Client: What stands out at this site on the target, an HTH AraC/XylS-type domain-containing protein from Eubacteriales?

Consultant: A phenylalanine on a helix, offering an aromatic face in a surface rich in charged residues.

Client: The target sequence is: MPREKEAYRDNLEALKSFLHGKYKDNRHLMTIKDVCEYLGRSFDYVQKHYNIDKKGISIETFARNLS

The starting antibody Fv is: VH: QVQLPESGPRLVKPSETLSLTCSVSGEKIKDTIADWTWIRQHPGKGLEWIGNIDYFKDPSYSPSLKTRLTISIDTSKNQFYLRLNSATAADTAVYYCARGDDNDGSSSPDGDGMGVWGQGTTVTVSS VL: DIVMTQSPLSLPVTPGEPASISCRSSQSVQDEYGVNLLDWYLQKPGQSPQLLIYLASNRASGVPDRFSGSGSGTYFTLKISRVEAEDVGVYYCMQHTDDPFTFGQGTKVEIK

The predicted pose of the binder on its target:
Amino acid sequence: MPREKEAYRDNLEALKSFLHGKYKDNRHLMTIKDVCEYLGRSFDYVQKHYNIDKKGISIETFARNLS
Amino acid sequence: QVQLPESGPRLVKPSETLSLTCSVSGEKIKDTIADWTWIRQHPGKGLEWIGNIDYFKDPSYSPSLKTRLTISIDTSKNQFYLRLNSATAADTAVYYCARGDDNDGSSSPDGDGMGVWGQGTTVTVSS
Amino acid sequence: DIVMTQSPLSLPVTPGEPASISCRSSQSVQDEYGVNLLDWYLQKPGQSPQLLIYLASNRASGVPDRFSGSGSGTYFTLKISRVEAEDVGVYYCMQHTDDPFTFGQGTKVEIK
Repeated sequence: MPREKEAYRDNLEALKSFLHGKYKDNRHLMTIKDVCEYLGRSFDYVQKHYNIDKKGISIETFARNLS
Repeated sequence: QVQLPESGPRLVKPSETLSLTCSVSGEKIKDTIADWTWIRQHPGKGLEWIGNIDYFKDPSYSPSLKTRLTISIDTSKNQFYLRLNSATAADTAVYYCARGDDNDGSSSPDGDGMGVWGQGTTVTVSS
Repeated sequence: DIVMTQSPLSLPVTPGEPASISCRSSQSVQDEYGVNLLDWYLQKPGQSPQLLIYLASNRASGVPDRFSGSGSGTYFTLKISRVEAEDVGVYYCMQHTDDPFTFGQGTKVEIK
């Protein structure tokens, strides 16, 4: 079995928990600001490493990028 | 402490370009997720949003000013700018710059709105 | 444009008394998640505006707890539980749901 399925699921659950803690809802879209806060990294770093545009990123897509 | 002093000419002749600079200190624009905003206030009147430029360098403009308005950013000088062409007496106002957090239509419980403002600069458009 | 209408436009108060300012929008200021994109600012005499309340009900950093915001959709209220002399100035609501961002016309709070 690919380890990517375990890492993906863990990352997705962590991202759900992060957004729920911040917004108190079940949203699935992160702004680039949310990503910067989650990673503890600067905007410049996140923009260069994760290619996140003005529309943001889904937690599903971001969880895949982290896996 | 983040500070946003405005600078530029206090007197502008009609038909000329009104040009203002907001100098950002206490943080670097390139490292900050913000909407860099211009607001004005006509004599004895309320506040008017002029426009902003976001962290992707995409500007948004008030429709009433859009055809004359340019907002731009220079990350190497840590400044953003207001340029309003074809000035008229109706452009006489106090101009403020402000840092808006997360004002692109997304919500955030951690601190939205314009939490940091410049001191304001008065621009008079007169012959 | 979303029109923001404040009431009253002039509010004379006695120190220690409560004050209440309303703000009504011509359209809902809620986003797709039901969040009210409505802020309150105070401009003290001779000063730049300062943020008091963001997203209808959250106090900005350093704002005293005598200030509170409430409301949803198209009707919002700012309350000052006990007005102090330093609270004088012009209060503005602002929506940032839709471009252009628009302010109310202001409520001048002054000591009578």

How do they meet?

Consultant: All structures here are predicted, and each change in binding is a model's judgment of the interface, not a measurement. Numbering runs sequentially along each chain, without an antibody scheme.

That phenylalanine is target F43, contacted by heavy-chain I33 in CDR-H1 and Y55 and F56 in CDR-H2. Heavy-chain D54 and D58, also in CDR-H2, form salt bridges with target K54. CDR-H3 reaches target K22, and light-chain Y33 in CDR-L1 rests against target R27. Each mutant is compared with the reference, the best design so far.

Client: What happens with heavy-chain S106L and light-chain Y33W?

Consultant: The mutant ranks worse. In CDR-H3, S106 only grazes target T31, while the light-chain tyrosine lies against target R27. Both replacements are bulkier and may crowd this polar edge, but the model cannot place the mutant reliably, so its contacts are unknown.

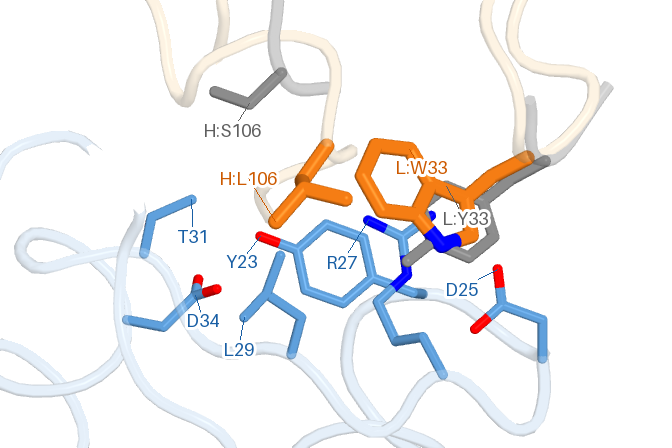
Light-chain Y33W and heavy-chain S106L overlaid on the reference pose near target R27 and T31, with old side chains gray, new ones orange and target residues blue. Throughout, dashed lines are the polar contacts of just the one model drawn; the text follows the consensus of the predictions, so the two can differ.

Client: And heavy-chain D58L with S108T?

Consultant: Computed binding goes down, and no dependable pose emerges. Leucine cannot keep the salt bridge from D58 to target K54, a plausible cost. S108 in CDR-H3 merely brushes target K22, though its mutation cannot be cleared of blame.

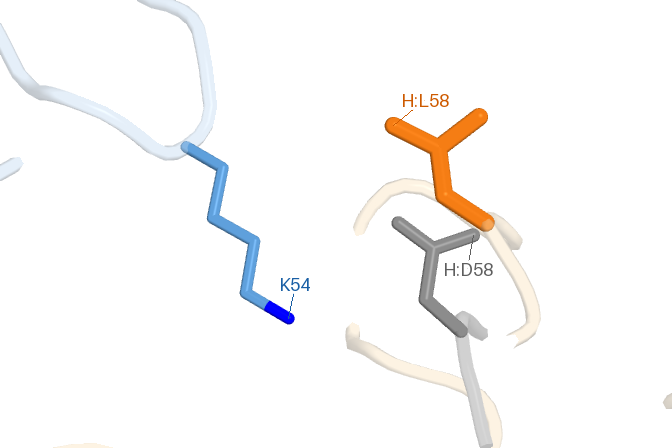
Heavy-chain D58L beside target K54.

Client: How about heavy-chain I33W, D58I and G111V?

Consultant: This ranks worse too, with an uncertain placement. I33 fits against target K33, C36 and F43, where tryptophan may be too large. D58I again removes a charge partner for target K54, while G111 in CDR-H3 has no consistent contact to lose.

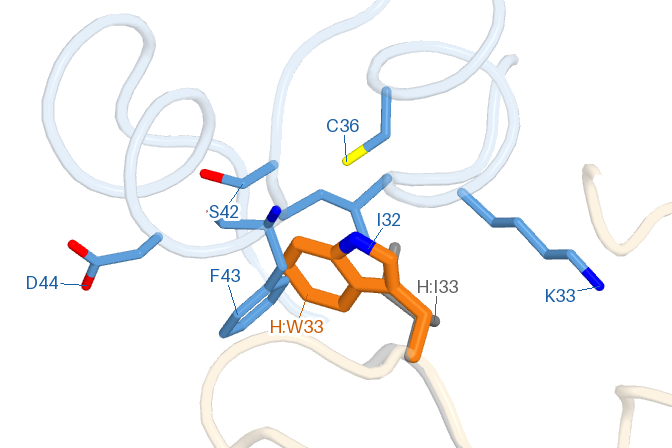
Heavy-chain I33W overlaid on the reference pose near target K33, C36 and F43.

Client: What about heavy-chain F56S and S108R with light-chain Y33F?

Consultant: Computed binding falls, and the pose is unresolved. The F56 ring lies against target I32, F43, D53 and K54, a surface serine is too small to cover. Arginine also puts positive charge near target K22, and the light-chain ring by target R27 loses its hydroxyl. Any of these could matter.

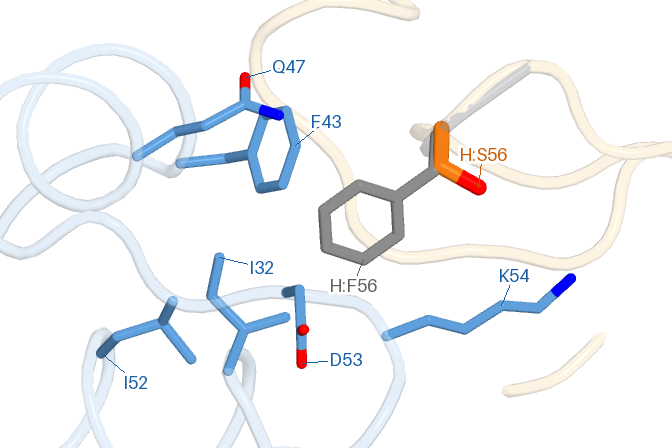
Heavy-chain F56S overlaid on the reference pose near target I32, F43, D53 and K54.

Client: Next is heavy-chain I33V, D54W and S107N.

Consultant: It ranks worse, without a trustworthy pose. Valine shortens the side chain facing target F43, and S107 in CDR-H3 only skims target Y23. The most drastic change is D54W, which trades a salt bridge with target K54 for a large neutral ring, although its effect is not isolated.

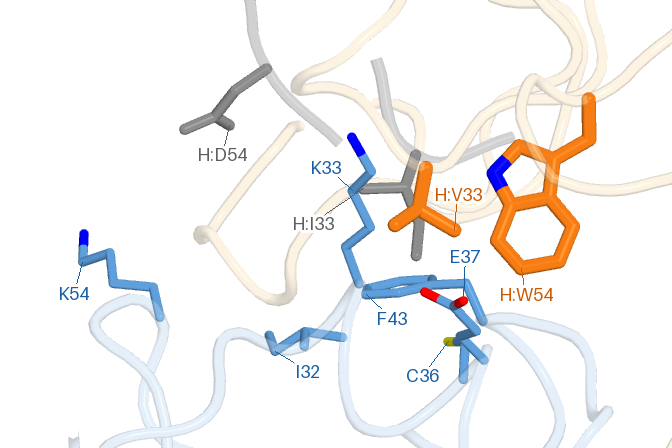
Heavy-chain I33V and D54W near target K33, C36, F43 and K54.

Client: And heavy-chain D54N with S106G?

Consultant: Down goes computed binding, again with no settled placement. Asparagine keeps roughly the shape of aspartate without its charge, which suggests that the charge facing target K54 matters. Glycine might also loosen CDR-H3 near target T31.

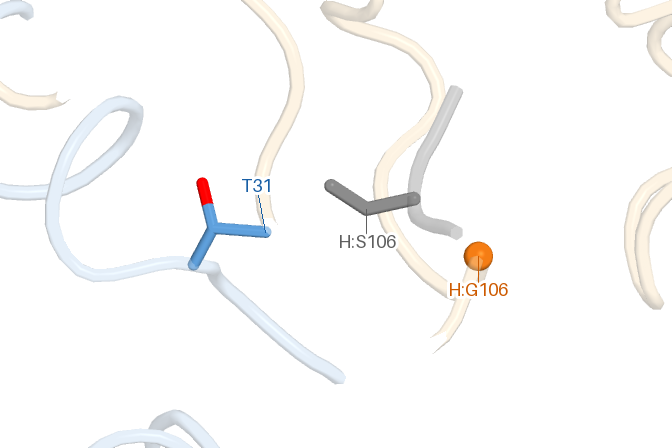
Heavy-chain S106G overlaid on the reference pose near target T31.

Client: What do heavy-chain Y55P, F56Y and G105Y do?

Consultant: The mutant ranks far better and becomes the reference, carrying all three forward. Y56 keeps the ring's contacts with target F43, D53 and K54 and gains a hydrogen bond to the backbone of target I52. P55 retains contact with F43, although both positions give up target I32. In CDR-H3, Y105 reaches target T31, where glycine made no lasting contact.

CDR-H1 gains as well: heavy-chain K30 lies against target D44 with a backbone-to-backbone hydrogen bond, and heavy-chain D31 meets target S42. Proline may shape CDR-H2 so that the neighboring loop seats more closely, but the credit belongs to the set.

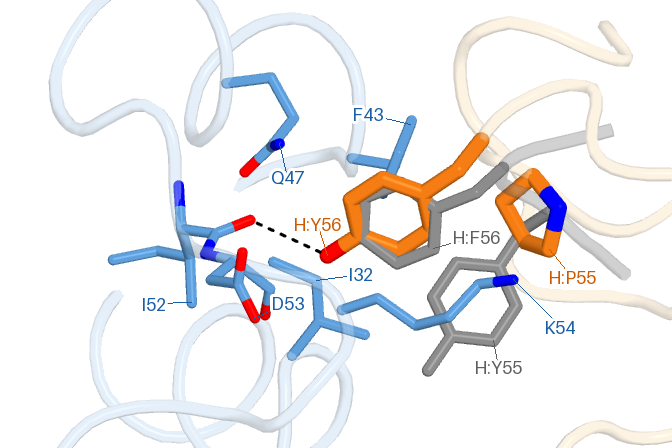
Heavy-chain F56Y and Y55P near target I32, F43, I52, D53 and K54.

Client: From there, what about heavy-chain Y56D and S108D?

Consultant: Computed binding drops sharply, and the model finds no convincing arrangement. Aspartate lacks the ring that covers target F43 and the reach of the tyrosine toward I52, and it brings negative charge near target D53. S108 has only light contacts, with target K22 and Y23.

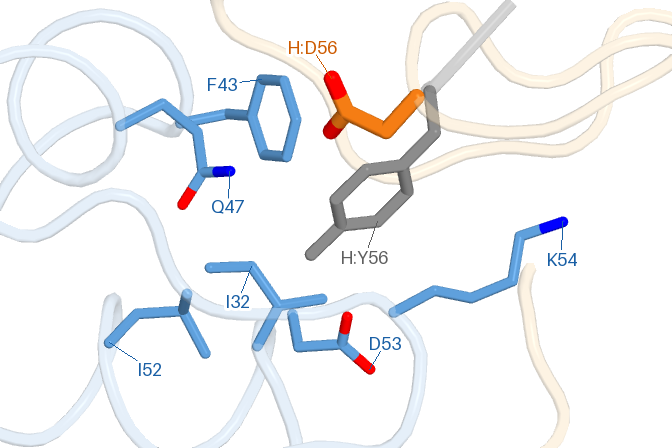
Heavy-chain Y56D overlaid on the reference pose near target F43, I52 and D53.

Client: And heavy-chain T32A with I33V?

Consultant: This ranks better, so both mutations join the reference. In CDR-H1, A32 just grazes target F43, as threonine did. V33 keeps target K33 and F43 but loses the contacts that isoleucine makes with I32 and C36 in the outgoing reference. The contacts do not explain the gain; perhaps smaller side chains let the loop settle. Evidently I33V is acceptable in this setting, despite its part in an earlier loss.

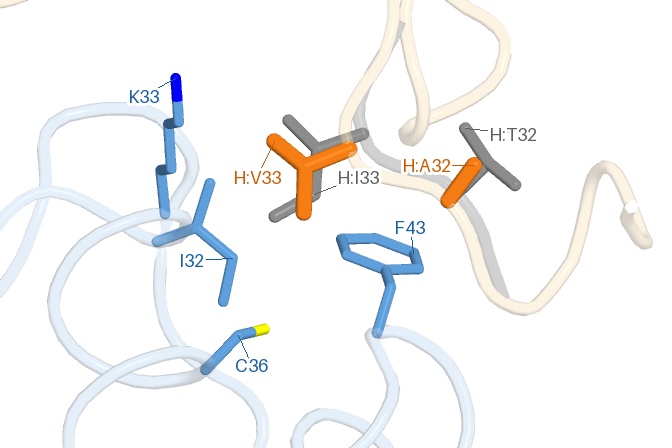
Heavy-chain I33V and T32A near target I32, K33, C36 and F43.

Client: How do heavy-chain Y56H and S108K fare?

Consultant: They rank far worse, leaving the pose in doubt. Histidine is aromatic, but smaller and more polar, and probably cannot both cover target F43 and reach the I52 backbone. Lysine at 108 could also be repelled by target K22 and K33, which the serine brushes.

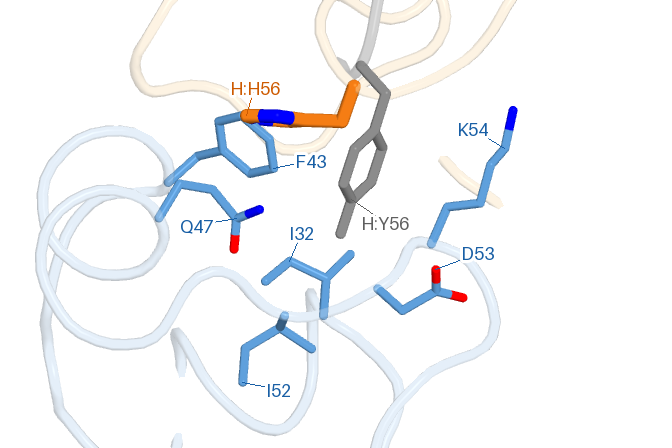
Heavy-chain Y56H overlaid on the reference pose near target F43, I52 and K54.

Client: What about heavy-chain Y56E and S107T?

Consultant: There is a large fall in computed binding, with no reliable pose. Glutamate might seem a partner for target K54, but it gives up the ring and sits near target D53. S107T is a modest change at a position skimming target Y23 and R27, so I suspect the loss of tyrosine.

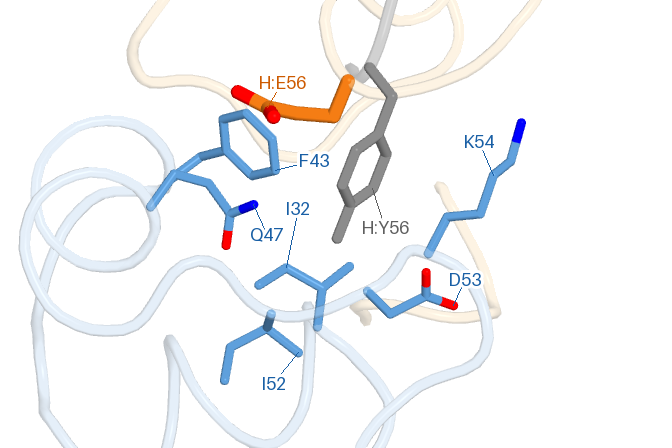
Heavy-chain Y56E overlaid on the reference pose near target F43, D53 and K54.

Client: And heavy-chain Y56Q, S108Y and D110W?

Consultant: Far worse in rank, and the placement is unclear. Glutamine can form hydrogen bonds but offers target F43 no aromatic face. D110W removes a negative charge from beside target E37, yet any relief is hidden in a mutant that also adds two big rings to CDR-H3.

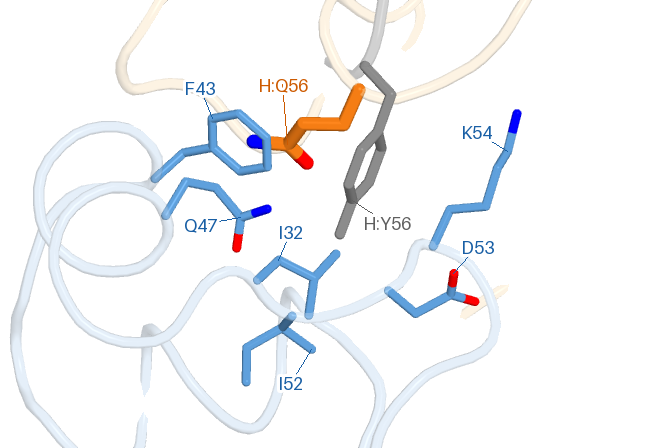
Heavy-chain Y56Q overlaid on the reference pose near target F43, I52 and K54.

Client: What follows from heavy-chain D54Y with light-chain Y33T?

Consultant: Computed binding goes down steeply, and no firm pose remains. The mutations remove a salt bridge to target K54 and the ring lying against target R27. Their effects cannot be separated, but every mutant replacing D54 so far has lost ground.

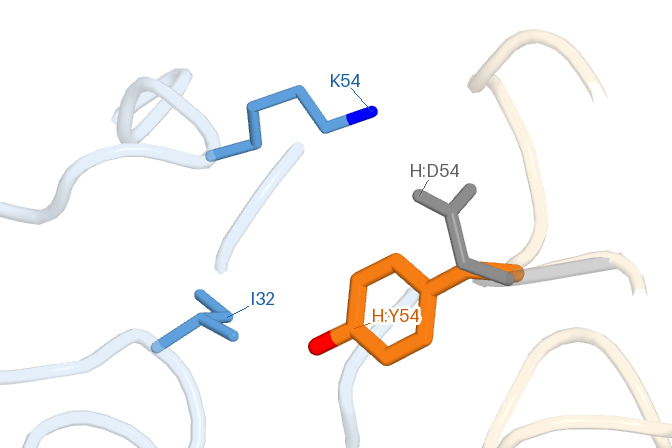
Heavy-chain D54Y overlaid on the reference pose near target I32 and K54.

Client: How about heavy-chain Y56A and S108T?

Consultant: The pair ranks far worse and cannot be positioned with confidence. Alanine removes both ring and hydroxyl, presumably leaving a gap beside target F43, D53 and K54. Threonine adds just a methyl group near target K22, though it too has appeared only in losing mutants.

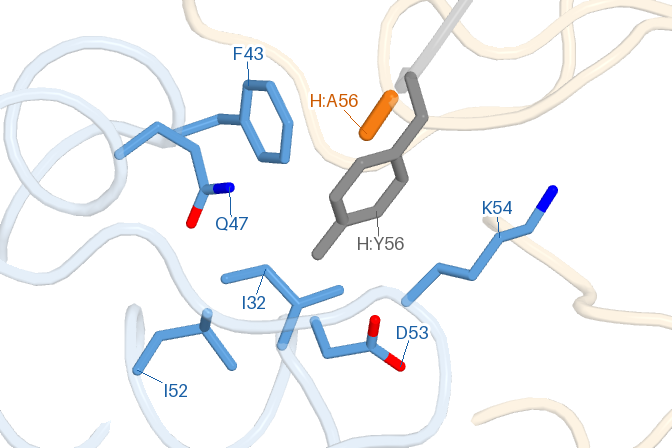
Heavy-chain Y56A overlaid on the reference pose near target F43, D53 and K54.

Client: And heavy-chain A32T with Y56F?

Consultant: It ranks worse, but keeps a defined pose. F56 holds target F43, D53 and K54 and regains I32, while losing the hydrogen bond to the I52 backbone. T32 brushes F43 just as alanine does. This suggests that the ring supports the pose and the hydroxyl adds to it, although the threonine may share the cost.

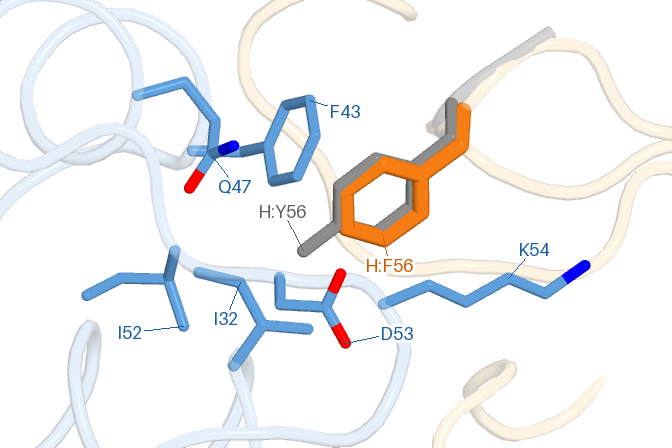
Heavy-chain Y56F near target I32, F43, I52 and K54.

Client: What about heavy-chain Y56F with D101T?

Consultant: Computed binding declines. F56 makes the same trade, gaining target I32 and losing the bond to I52. In CDR-H3, D101 forms a salt bridge with target K33, whereas threonine makes no stable contact. Both Y56F mutants point toward a useful hydroxyl, but neither tests it alone.

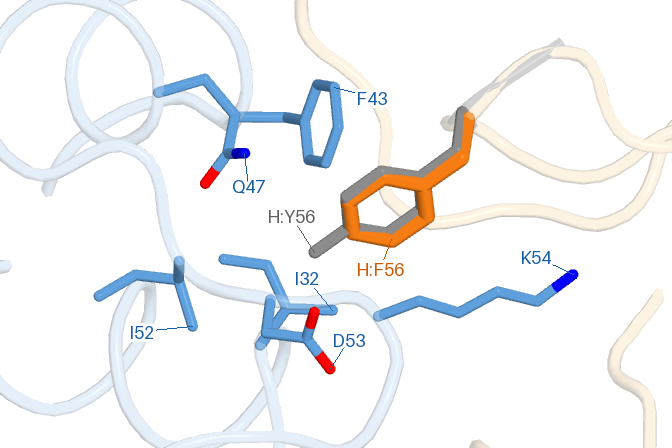
Heavy-chain Y56F beside target F43, I52, D53 and K54.

Client: And heavy-chain Y56K, S106A and D110E?

Consultant: That ranks far worse, with no credible pose. Lysine replaces the ring with a flexible, positive side chain next to target K54. Alanine removes a hydroxyl near target Y23, R27 and T31, and glutamate retains the negative charge near target E37. Losing the ring is the likeliest cause, given the other mutants at 56.

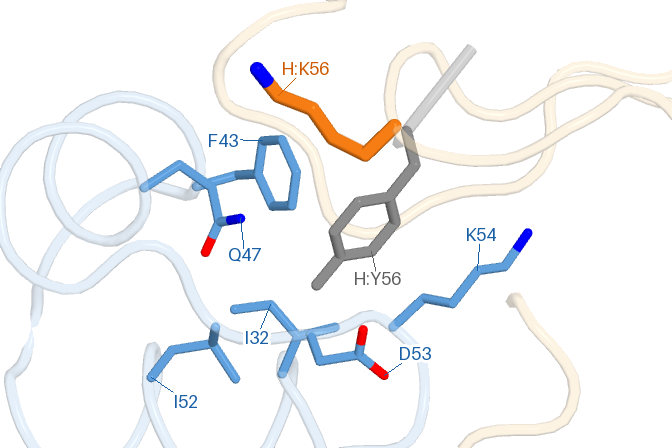
Heavy-chain Y56K overlaid on the reference pose near target F43, D53 and K54.

Client: What do heavy-chain S106T and G111V give?

Consultant: Computed binding is about level, and the reference stays. T106 lightly touches target L29 and T31, where serine brushes Y23, R27 and T31. V111 skims target K33, as glycine does. These positions seem peripheral enough to accept small branched side chains without benefit.

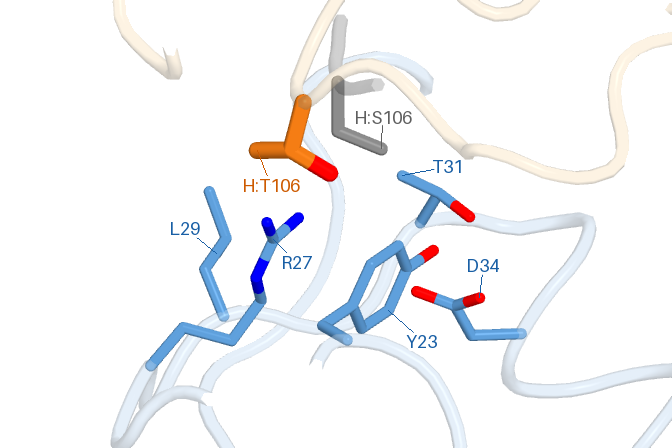
Heavy-chain S106T near target Y23, R27, L29 and T31.

Client: Which design comes out best overall?

Consultant: The one carrying heavy-chain T32A, I33V, Y55P, F56Y and G105Y, with the light chain unchanged. It ranks far better than the start and has a confidently predicted interface.

Its sequence is: VH: QVQLPESGPRLVKPSETLSLTCSVSGEKIKDAVADWTWIRQHPGKGLEWIGNIDPYKDPSYSPSLKTRLTISIDTSKNQFYLRLNSATAADTAVYYCARGDDNDYSSSPDGDGMGVWGQGTTVTVSS VL: DIVMTQSPLSLPVTPGEPASISCRSSQSVQDEYGVNLLDWYLQKPGQSPQLLIYLASNRASGVPDRFSGSGSGTYFTLKISRVEAEDVGVYYCMQHTDDPFTFGQGTKVEIK

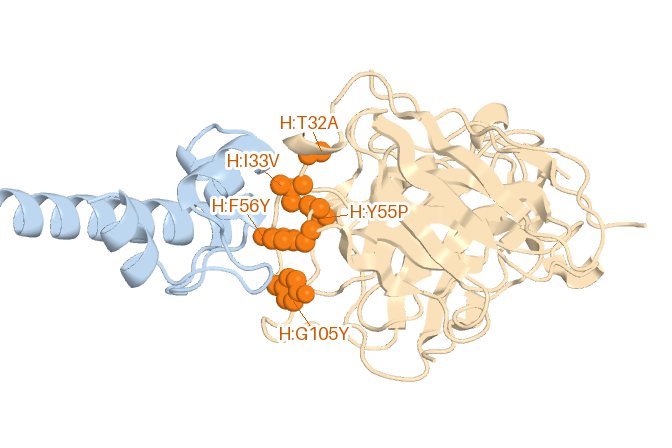
The whole final complex, with the target pale blue, the binder pale orange and side chains that differ from the start as orange spheres.

Client: So what does this target want from a binder?

Consultant: The predictions favor a close, nonpolar fit around target F43. Heavy-chain V33 and P55 supply compact side chains, with small A32 alongside. Heavy-chain Y56 has the strongest support: its ring meets target F43, D53 and K54, and it hydrogen-bonds to the I52 backbone. Beside it, heavy-chain K30 and D31 make backbone hydrogen bonds with target D44 and F43, respectively.

Around that center, the predictions favor complementary charges: heavy-chain D54 and D58 for target K54, heavy-chain D101 for target K33, and heavy-chain K30 for target D44. Rings cover the edges. Heavy-chain Y105 now lies against target K55, heavy-chain P109 against target K22 and Y23, and light-chain Y33 against target R27. Like charges remain between heavy-chain D110 and target E37, and between heavy-chain D31 and target D44, with no evidence here that removing them helps.

The models argue against small, charged or more polar replacements for heavy-chain Y56, against neutralizing the aspartates that face target lysines, and more tentatively against tryptophan at heavy-chain 33. Since every mutant combines mutations, these preferences for individual positions remain inferences.